Student: Which surface does the binder cover on our target, ribosomal RNA small subunit methyltransferase E?

The target sequence is: MRIPRIFTDTPLQAGAEAQLDDNAAQHVGRVLRMQPGQALSLFNGDGHDYRALIASASKKNVTVQVGHSTANSSESALEIVLGQTLSKGDRMDYAVQKATEMGVTRIVPLSTERCDVRLKGDREDKRLNHWRSVAISAAEQCGRARVPDILPVMNITEWLEYSQRCDVRLVLHHRTEQSLNSLAKPNSVALMIGPEGGLSADEIAQAEKSGFLPVTLGPRVLRTETAPVAAMALCQWLWGDFGA

The starting minibinder is: NRNLRRLRRYLRYYFYDERIIDRFLEEFMERFGDEDFFDDDDDDDDYYEAFWFFRRFLNYFYRDYLR

Predicted starting complex, target first:
């Protein structure tokens, strides 16, 4: 069995003993049913992987002896901010998971005109916590030592203002003749992905006025959970860590 | 059960063979079936709690059973 990668919300220091937080303890003790003497790879978002050995384990209480740390090199230098329009349950979970694998820095759930999902108040907080948990699990699986941020839901106006922080801003919608290869290499990219029914003409016009470049990824219609993966693969190839 | 059907739908992103999905859910239920996620009155909070275990068990299952 490969050494499991486990996120913990606890400070880690080489040579120290640590008690894992409740979620990590349940992961190790209950899901994986691991025993004293077995090895783990721990991370807490500081960019390092920590080798550890289980010192004691029960279903809800796990202590470890932390060994060597290693700087994790899996983070892309390209900052990617994904504006992902809300979609129903498992589609949004899939998008968060796969965006994490593709090296996304930050995910912003968007509420758009044609979006079927509306979130407010307590339901928004619960859904955000769920998506943060999905991103953590994806980081555990794909080998990242940093977890992408999941920001509060934004409407179009909020998103267009927030995304001004990025060097390049792309909206997937129209066929365009402009090649992304002609752009100067950015340090940061904002990607705007519409709902299943597409962004409205007003939303596209607002995005373009704000400096978003419309991009078409081939002649076929991509599902809303597929589009971010394809777009990020292109960005990582052109400007990030996929390129040769 | 509503939450089980949601989890089955999610598994179809990973597997198109229903026999593998059935095996996964059987093992998942053996391990976590005493939790109150899947009662007749299950809600979104129950689903999110179940999903937390499910997602991590799926990583384990994928790594150890299908490789």
């Amino acid at each position: 069995m490969r050494i499991p990668r486990i996120f913990t919300d606890t400070p880690l220091q080489a040579g120290a003993e640590a008690q894992l937080d409740d979620n990590a303890a349940q992961h190790v003790g209950r899901v994986l049913r691991m025993q004293p003497g077995q090895a783990l790879s721990l991370f807490n978002g500081d960019g390092h992987d920590y080798r550890a050995l289980i010192a004691s384990a029960s279903k809800k209480n796990v202590t470890v002896q932390v060994g060597h740390s290693t700087a994790n090199s899996s983070e892309s230098a390209l900052e990617i901010v994904l504006g992902q329009t809300l979609s129903k349950g498992d589609r949004m979970d899939y998008a968060v998971q796969k965006a994490t694998e593709m090296g996304v820095t930050r995910i912003v759930p968007l509420s758009t005109e044609r979006c079927d999902v509306r979130l407010k108040g307590d339901r928004e907080d619960k859904r955000l916590n769920h998506w943060r948990s999905v991103a953590i699990s994806a980081a555990e699986q794909c080998g990242r030592a940093r977890v992408p941020d999941i920001l509060p839901v934004m409407n179009i106006t909020e998103w267009l203002e927030y995304s001004q922080r990025c060097d390049v801003r792309l909206v997937l919608h129209h066929r365009t003749e402009q090649s992304l290869n002609s752009l100067a290499k950015p340090n940061s990219v904002a990607l705007m992905i519409g709902p299943e029914g597409g962004l409205s003409a007003d939303e596209i016009a607002q995005a373009e006025k704000s400096g978003f470049l419309p991009v078409t990824l081939g002649p076929r219609v991509l599902r809303t959970e597929t589009a971010p993966v394809a777009a990020m693969a292109l960005c990582q190839w052109l400007w990030g860590d996929f390129g040769a | 059960n509503r939450n089980l059907r949601r989890l089955r739908r999610y598994l179809r992103y990973y597997f198109y063979d229903e026999r593998i999905i059935d095996r996964f859910l059987e093992e998942f239920m053996e391990r976590f079936g005493d939790e109150d996620f899947f009662d007749d009155d299950d809600d979104d909070d129950d689903y999110y709690e179940a999903f937390w275990f499910f997602r991590r068990f799926l990583n384990y299952f994928y790594r150890d059973y299908l490789r």

Tutor: Mostly helices: the target's stretches from Asn23 to Leu32, Asp90 to Gln97 and Lys126 to Gln141, with loop residues such as Arg2 and Glu225 alongside. All structures and binding effects here come from computation, not experiment. Each step mutates the parent, meaning the best design so far.

Student: Binder Tyr10 rests against target Asp90 and hydrogen-bonds to Gln97. Does Y10F improve the fit?

Tutor: No, predicted binding is about unchanged, so the parent stays. Phe10 lies against target Asp93 and Tyr94, which may offset the lost hydrogen bond.

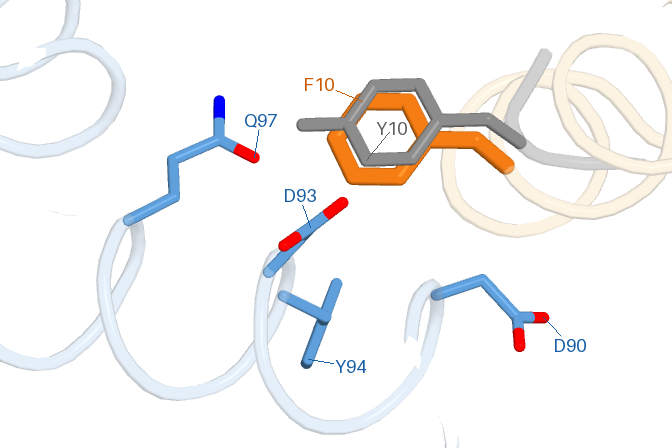
Y10F near target Asp90, Asp93, Tyr94 and Gln97, with the old side chain gray, the new one orange and target residues blue. Only one of the repeated predictions is pictured each time, with dashes for its possible hydrogen bonds; only those that persist from model to model count as bonds in the text.

Student: What happens with F51D and F53Q? Binder Phe51 contacts target Asp93, His130 and Val134, while Phe53 covers Arg30 and Val31.

Tutor: Predicted binding deteriorates sharply, and no reliable bound arrangement emerges. Trading rings for polar groups probably sacrifices nonpolar packing, though neither mutation is isolated.

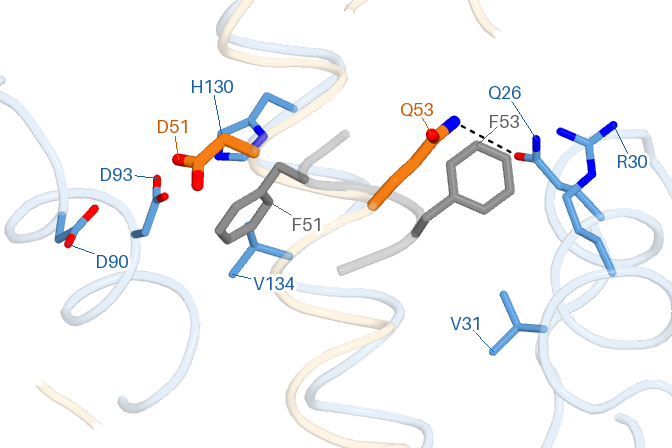
F51D and F53Q with target Arg30, Val31, Asp93, His130 and Val134.

Student: Binder Phe32 and Phe57 both touch target Val31, and Phe32 also meets Arg30. Is the F32Y, F57Q variant a poorer binder?

Tutor: Yes, far poorer by prediction, with its placement uncertain. Added polarity around Val31 may be responsible, but either mutation could be the cause.

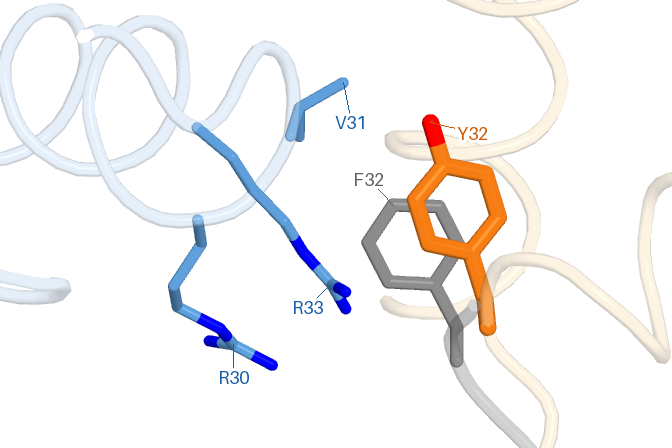
F32Y beside target Arg30, Val31 and Arg33.

Student: With F57Y alone, changing that same ring against target Val31, does binding go down?

Tutor: No, it is predicted to go up, and this becomes the parent. Tyr57 only grazes Val31, and some packing elsewhere is lost. However, binder Tyr60 gains contact with target Pro4 and a hydrogen bond to Arg2's backbone, while binder Phe61 reaches target Leu32. The benefit may come from reseating the binder's third helix.

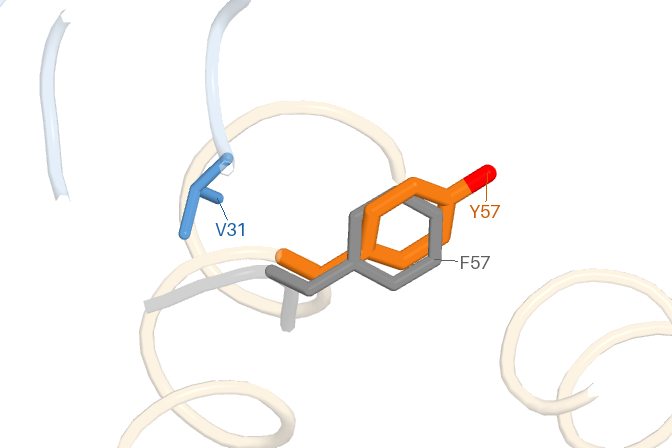
F57Y beside target Val31.

Student: Binder Arg9 now just brushes target Asp90, and Trp52 lies across Asn23, Gln26 and His27. Do R9N and W52N raise, lower or preserve binding?

Tutor: They lower it greatly in the prediction, leaving no trustworthy complex. Asparagine cannot cover what tryptophan does, a plausible cause, though R9N may contribute.

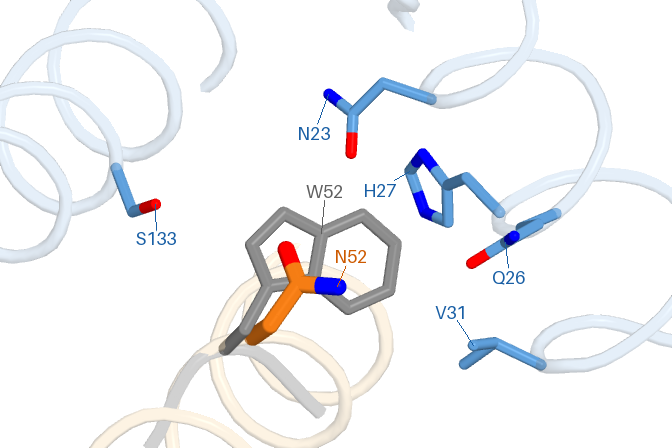
W52N near target Asn23, Gln26 and His27.

Student: Binder Arg31 hydrogen-bonds to the backbone of target Val31, close to positive Arg33. Binder Phe53 contacts target Gln26 and Val31. Would R31E with F53T be an improvement?

Tutor: No, a large predicted setback, with no dependable binding position. Glutamate removes the like-charge pairing but cannot donate that hydrogen bond, and threonine offers less packing surface. Either loss could matter.

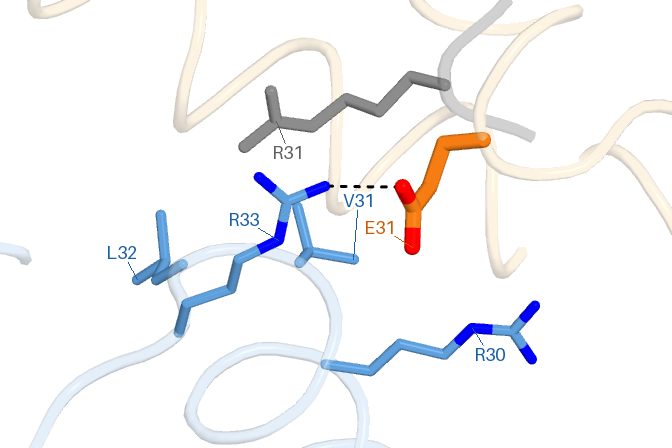
R31E with target Arg30, Val31, Leu32 and Arg33.

Student: Binder Tyr10 still meets target Asp90 and Gln97, and Arg55 lightly touches Gln97 and Ser137. Do Y10F and R55M together improve the fit?

Tutor: Yes, predicted binding improves, and both are kept. Phe10 contacts target Asp90, Asp93 and Tyr94, while Met55 remains peripheral. Binder Arg56 gains a salt bridge to target Glu140, and binder Asp44 loses one to Arg123. Y10F was neutral earlier, hinting that removing Arg55 helps, but neither is tested alone on this parent.

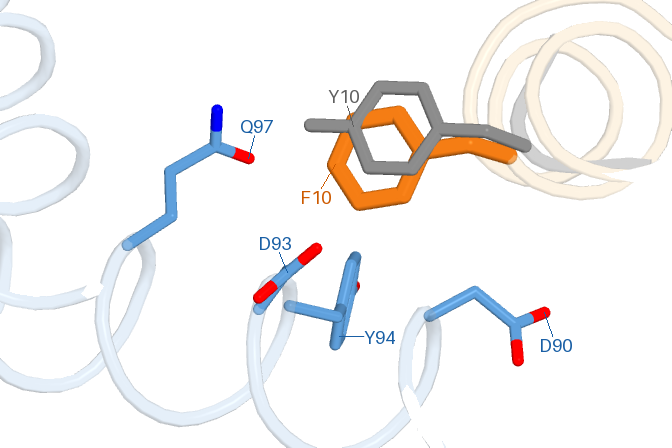
Y10F with target Asp90, Asp93, Tyr94 and Gln97.

Student: What happens if F10Y and M55A replace that ring against target Tyr94 and that lightly engaged methionine?

Tutor: Binding probably stays level in the model, so the parent stands. Tyr10 hydrogen-bonds to target Gln97 and Tyr94's backbone, and Ala55 skims Ser137. Methionine itself seems dispensable, unless the two changes cancel.

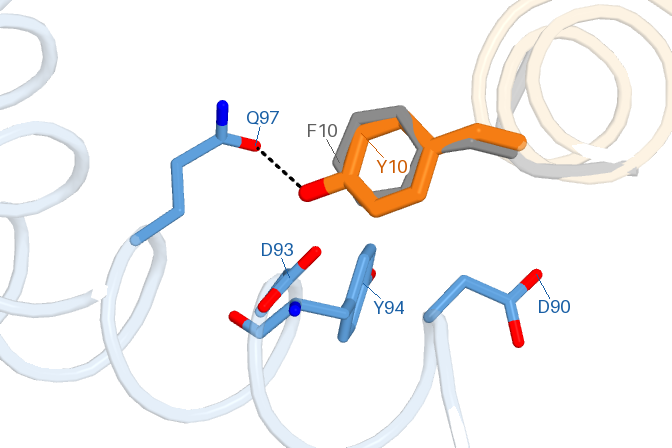
F10Y with target Asp90, Asp93, Tyr94 and Gln97.

Student: Binder Tyr13 sits against target Tyr94 and hydrogen-bonds to Glu225. Does Y13R make a poorer binder?

Tutor: Yes, it is predicted to be poorer. Arg13 still touches Tyr94 and forms salt bridges with target Asp90 and Glu225, but approaches positive Arg91. Binder Arg56 also loses its bridge to Glu140. Repulsion and the missing ring may outweigh the new pairings.

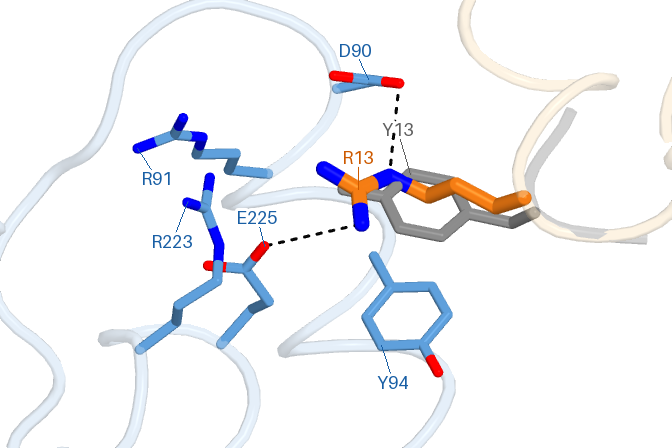
Y13R among target Asp90, Arg91, Tyr94 and Glu225.

Student: Binder Asp44 hardly reaches target Arg127, and binder Arg63 lies against target Arg2. Does binding go down after D44E and R63D?

Tutor: No, predicted binding rises, and both enter the parent. Glu44 forms a salt bridge with Arg127, and Asp63 with Arg2. The longer acid probably closes a gap, while the charge reversal turns repulsion into attraction. Their shares cannot be separated.

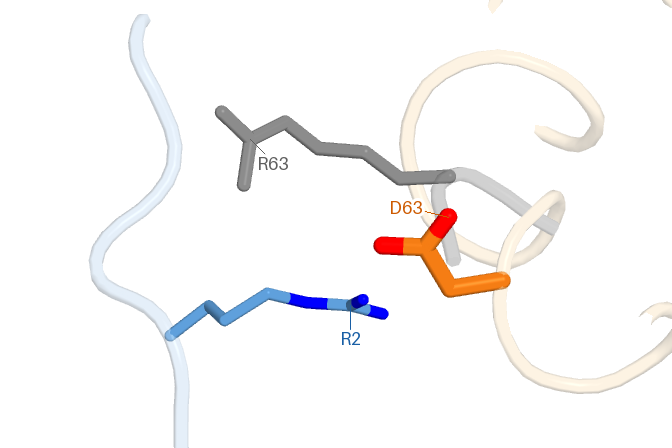
R63D beside target Arg2.

Student: Binder Tyr60 contacts target Arg2, Pro4 and Leu32, with hydrogen bonds to Arg2 involving backbone atoms. Does Y60I raise, lower or preserve binding?

Tutor: It lowers predicted binding. Ile60 retains only Leu32, suggesting that a short, branched side chain cannot span this patch.

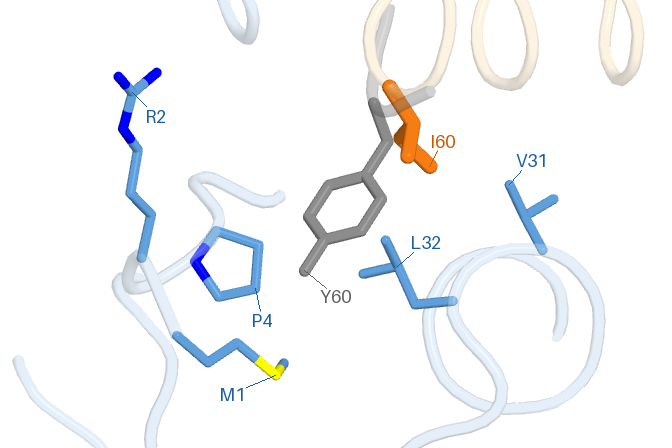
Y60I with target Arg2, Pro4 and Leu32.

Student: Binder Arg9 now has a salt bridge to target Asp90, and Tyr57 grazes Val31. Would R9L with Y57F be an improvement?

Tutor: No, the prediction is a move backward. Leu9 finds no lasting contact, Phe57 still grazes Val31, and binder Tyr60 loses its hydrogen bonds to target Arg2. Either the missing charge or the missing hydroxyl could be responsible.

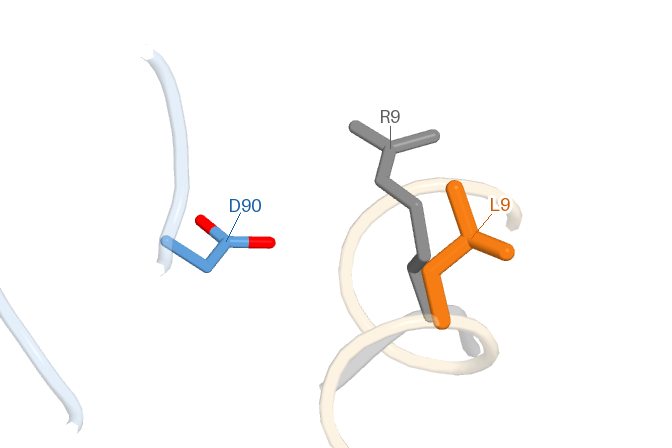
R9L beside target Asp90.

Student: Binder Phe51 covers target His130 and Val134, and Tyr60 spans Arg2, Pro4 and Leu32. Do F51V and Y60R improve the fit?

Tutor: No, modelled binding worsens greatly. Val51 keeps only His130, and Arg60 only Leu32. Both patches lose coverage, and arginine probably suits the neighborhood of target Arg2 poorly.

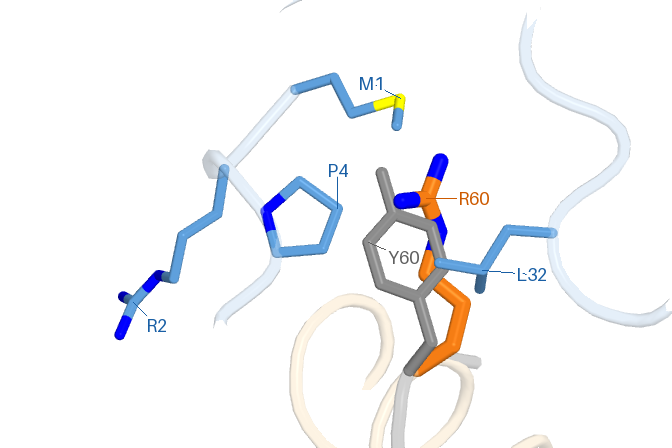
Y60R with target Arg2, Pro4 and Leu32.

Student: What happens with F32L and N59S? Binder Phe32 contacts target Val31, while Asn59 hydrogen-bonds to Ser137's side chain and backbone and touches Gln141.

Tutor: Binding is expected to deteriorate severely. Leu32 merely brushes target Arg30, and Ser59 keeps Gln141 but loses Ser137. Both replacements may be too small to reach the former partners.

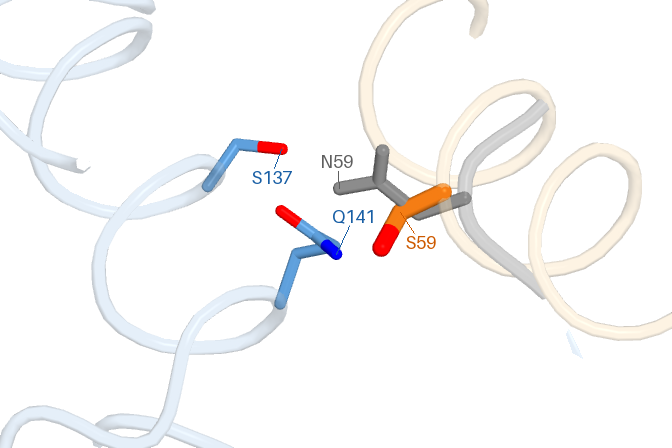
N59S with target Ser137 and Gln141.

Student: Binder Tyr13 meets target Tyr94 and Glu225. Binder Arg56 contacts target His27, Val31 and Ser137 and hydrogen-bonds to Ser133. Is the Y13F, R56E variant poorer?

Tutor: Yes, much poorer by prediction. Phe13 touches target Asp90 and Tyr94 but loses the Glu225 bond. Glu56 hydrogen-bonds to target His27 and Ser137, yet loses Ser133 and sits near negative Glu140. Binder Glu44, Trp52 and Phe53 also shed contacts. The charge reversal is a likely contributor, but is not isolated.

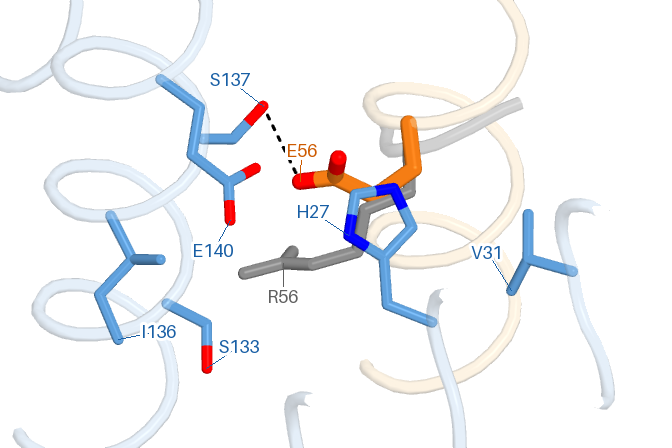
R56E among target His27, Ser133, Ser137 and Glu140.

Student: Binder Phe10 lies against target Asp90, Asp93 and Tyr94, and Tyr57 skims Val31. Does binding go down after F10Y and Y57F?

Tutor: Yes, the computed binding drops. Tyr10 regains its hydrogen bonds to target Tyr94 and Gln97, and Phe57 skims Val31, but binder Tyr60 again loses its bonds to target Arg2. Since either ring seemed acceptable at position 10, Y57F is the likelier cause.

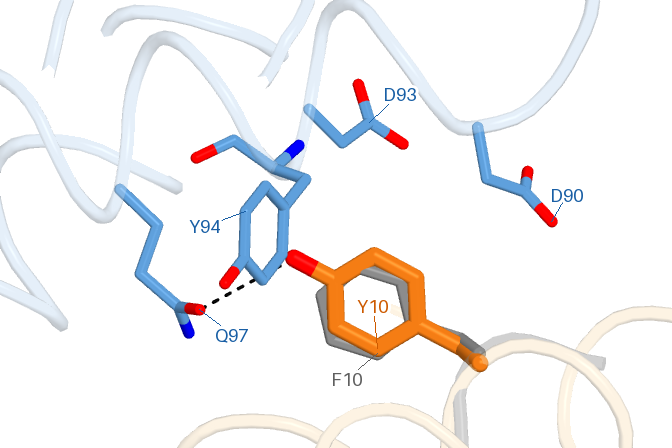
F10Y with target Asp90, Asp93, Tyr94 and Gln97.

Student: Binder Phe61 makes only light contact with target Arg2, Val31 and Leu32. Does F61W raise, lower or preserve binding?

Tutor: Predicted binding falls. Trp61 holds no consistent target contact, and binder Tyr60's hydrogen bonds to Arg2 disappear. The bulkier ring may unsettle this end of the helix.

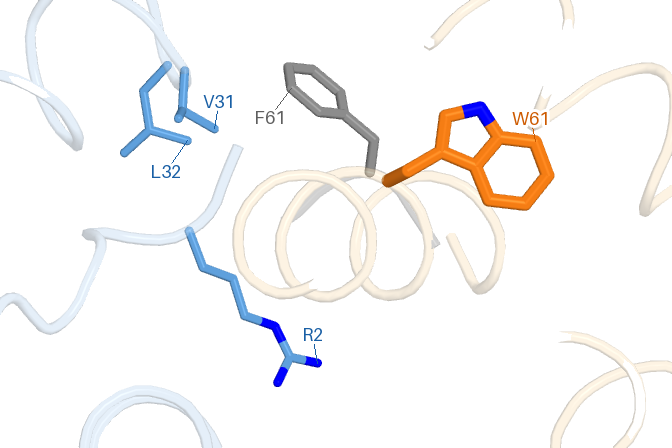
F61W near target Arg2, Val31 and Leu32.

Student: Which design is best overall?

Tutor: The one carrying Y10F, D44E, R55M, F57Y and R63D. It is predicted to bind far better than the start, with a confidently modelled interface.

Its sequence is: NRNLRRLRRFLRYYFYDERIIDRFLEEFMERFGDEDFFDDDDDEDDYYEAFWFFMRYLNYFYDDYLR

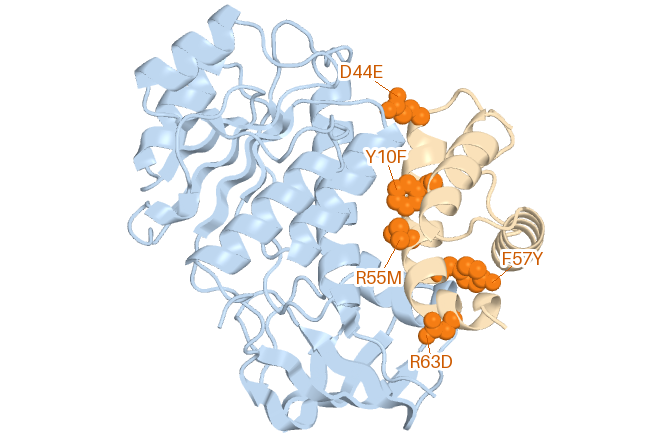
The final complex, with the target pale blue, the binder pale orange and side chains that differ from the start as orange spheres.

Student: So what does this target want from a binder?

Tutor: The predictions favor broad aromatic coverage: binder Phe32 and Phe53 around target Val31, Phe51 on His130 and Val134, Trp52 by His27, and Tyr60 across Arg2, Pro4 and Leu32. Only Tyr60 among these is tested alone. Tyrosine is preferred at binder position 57, apparently by supporting Tyr60's placement, and over arginine at 13. Position 10 seems to accept phenylalanine or tyrosine, and 55 methionine or alanine.

Around those rings, the predictions favor matched polar partners: binder Glu44 and Asp63 facing target Arg127 and Arg2, binder Arg9 facing Asp90, and binder Arg56 and Asn59 bonding to Ser133 and Ser137, all on evidence from paired mutations. They disfavor shrinking the contact rings, enlarging binder Phe61, and placing like charges near target Arg2, Arg91 or Glu140, even when the new side chain gains polar contacts of its own.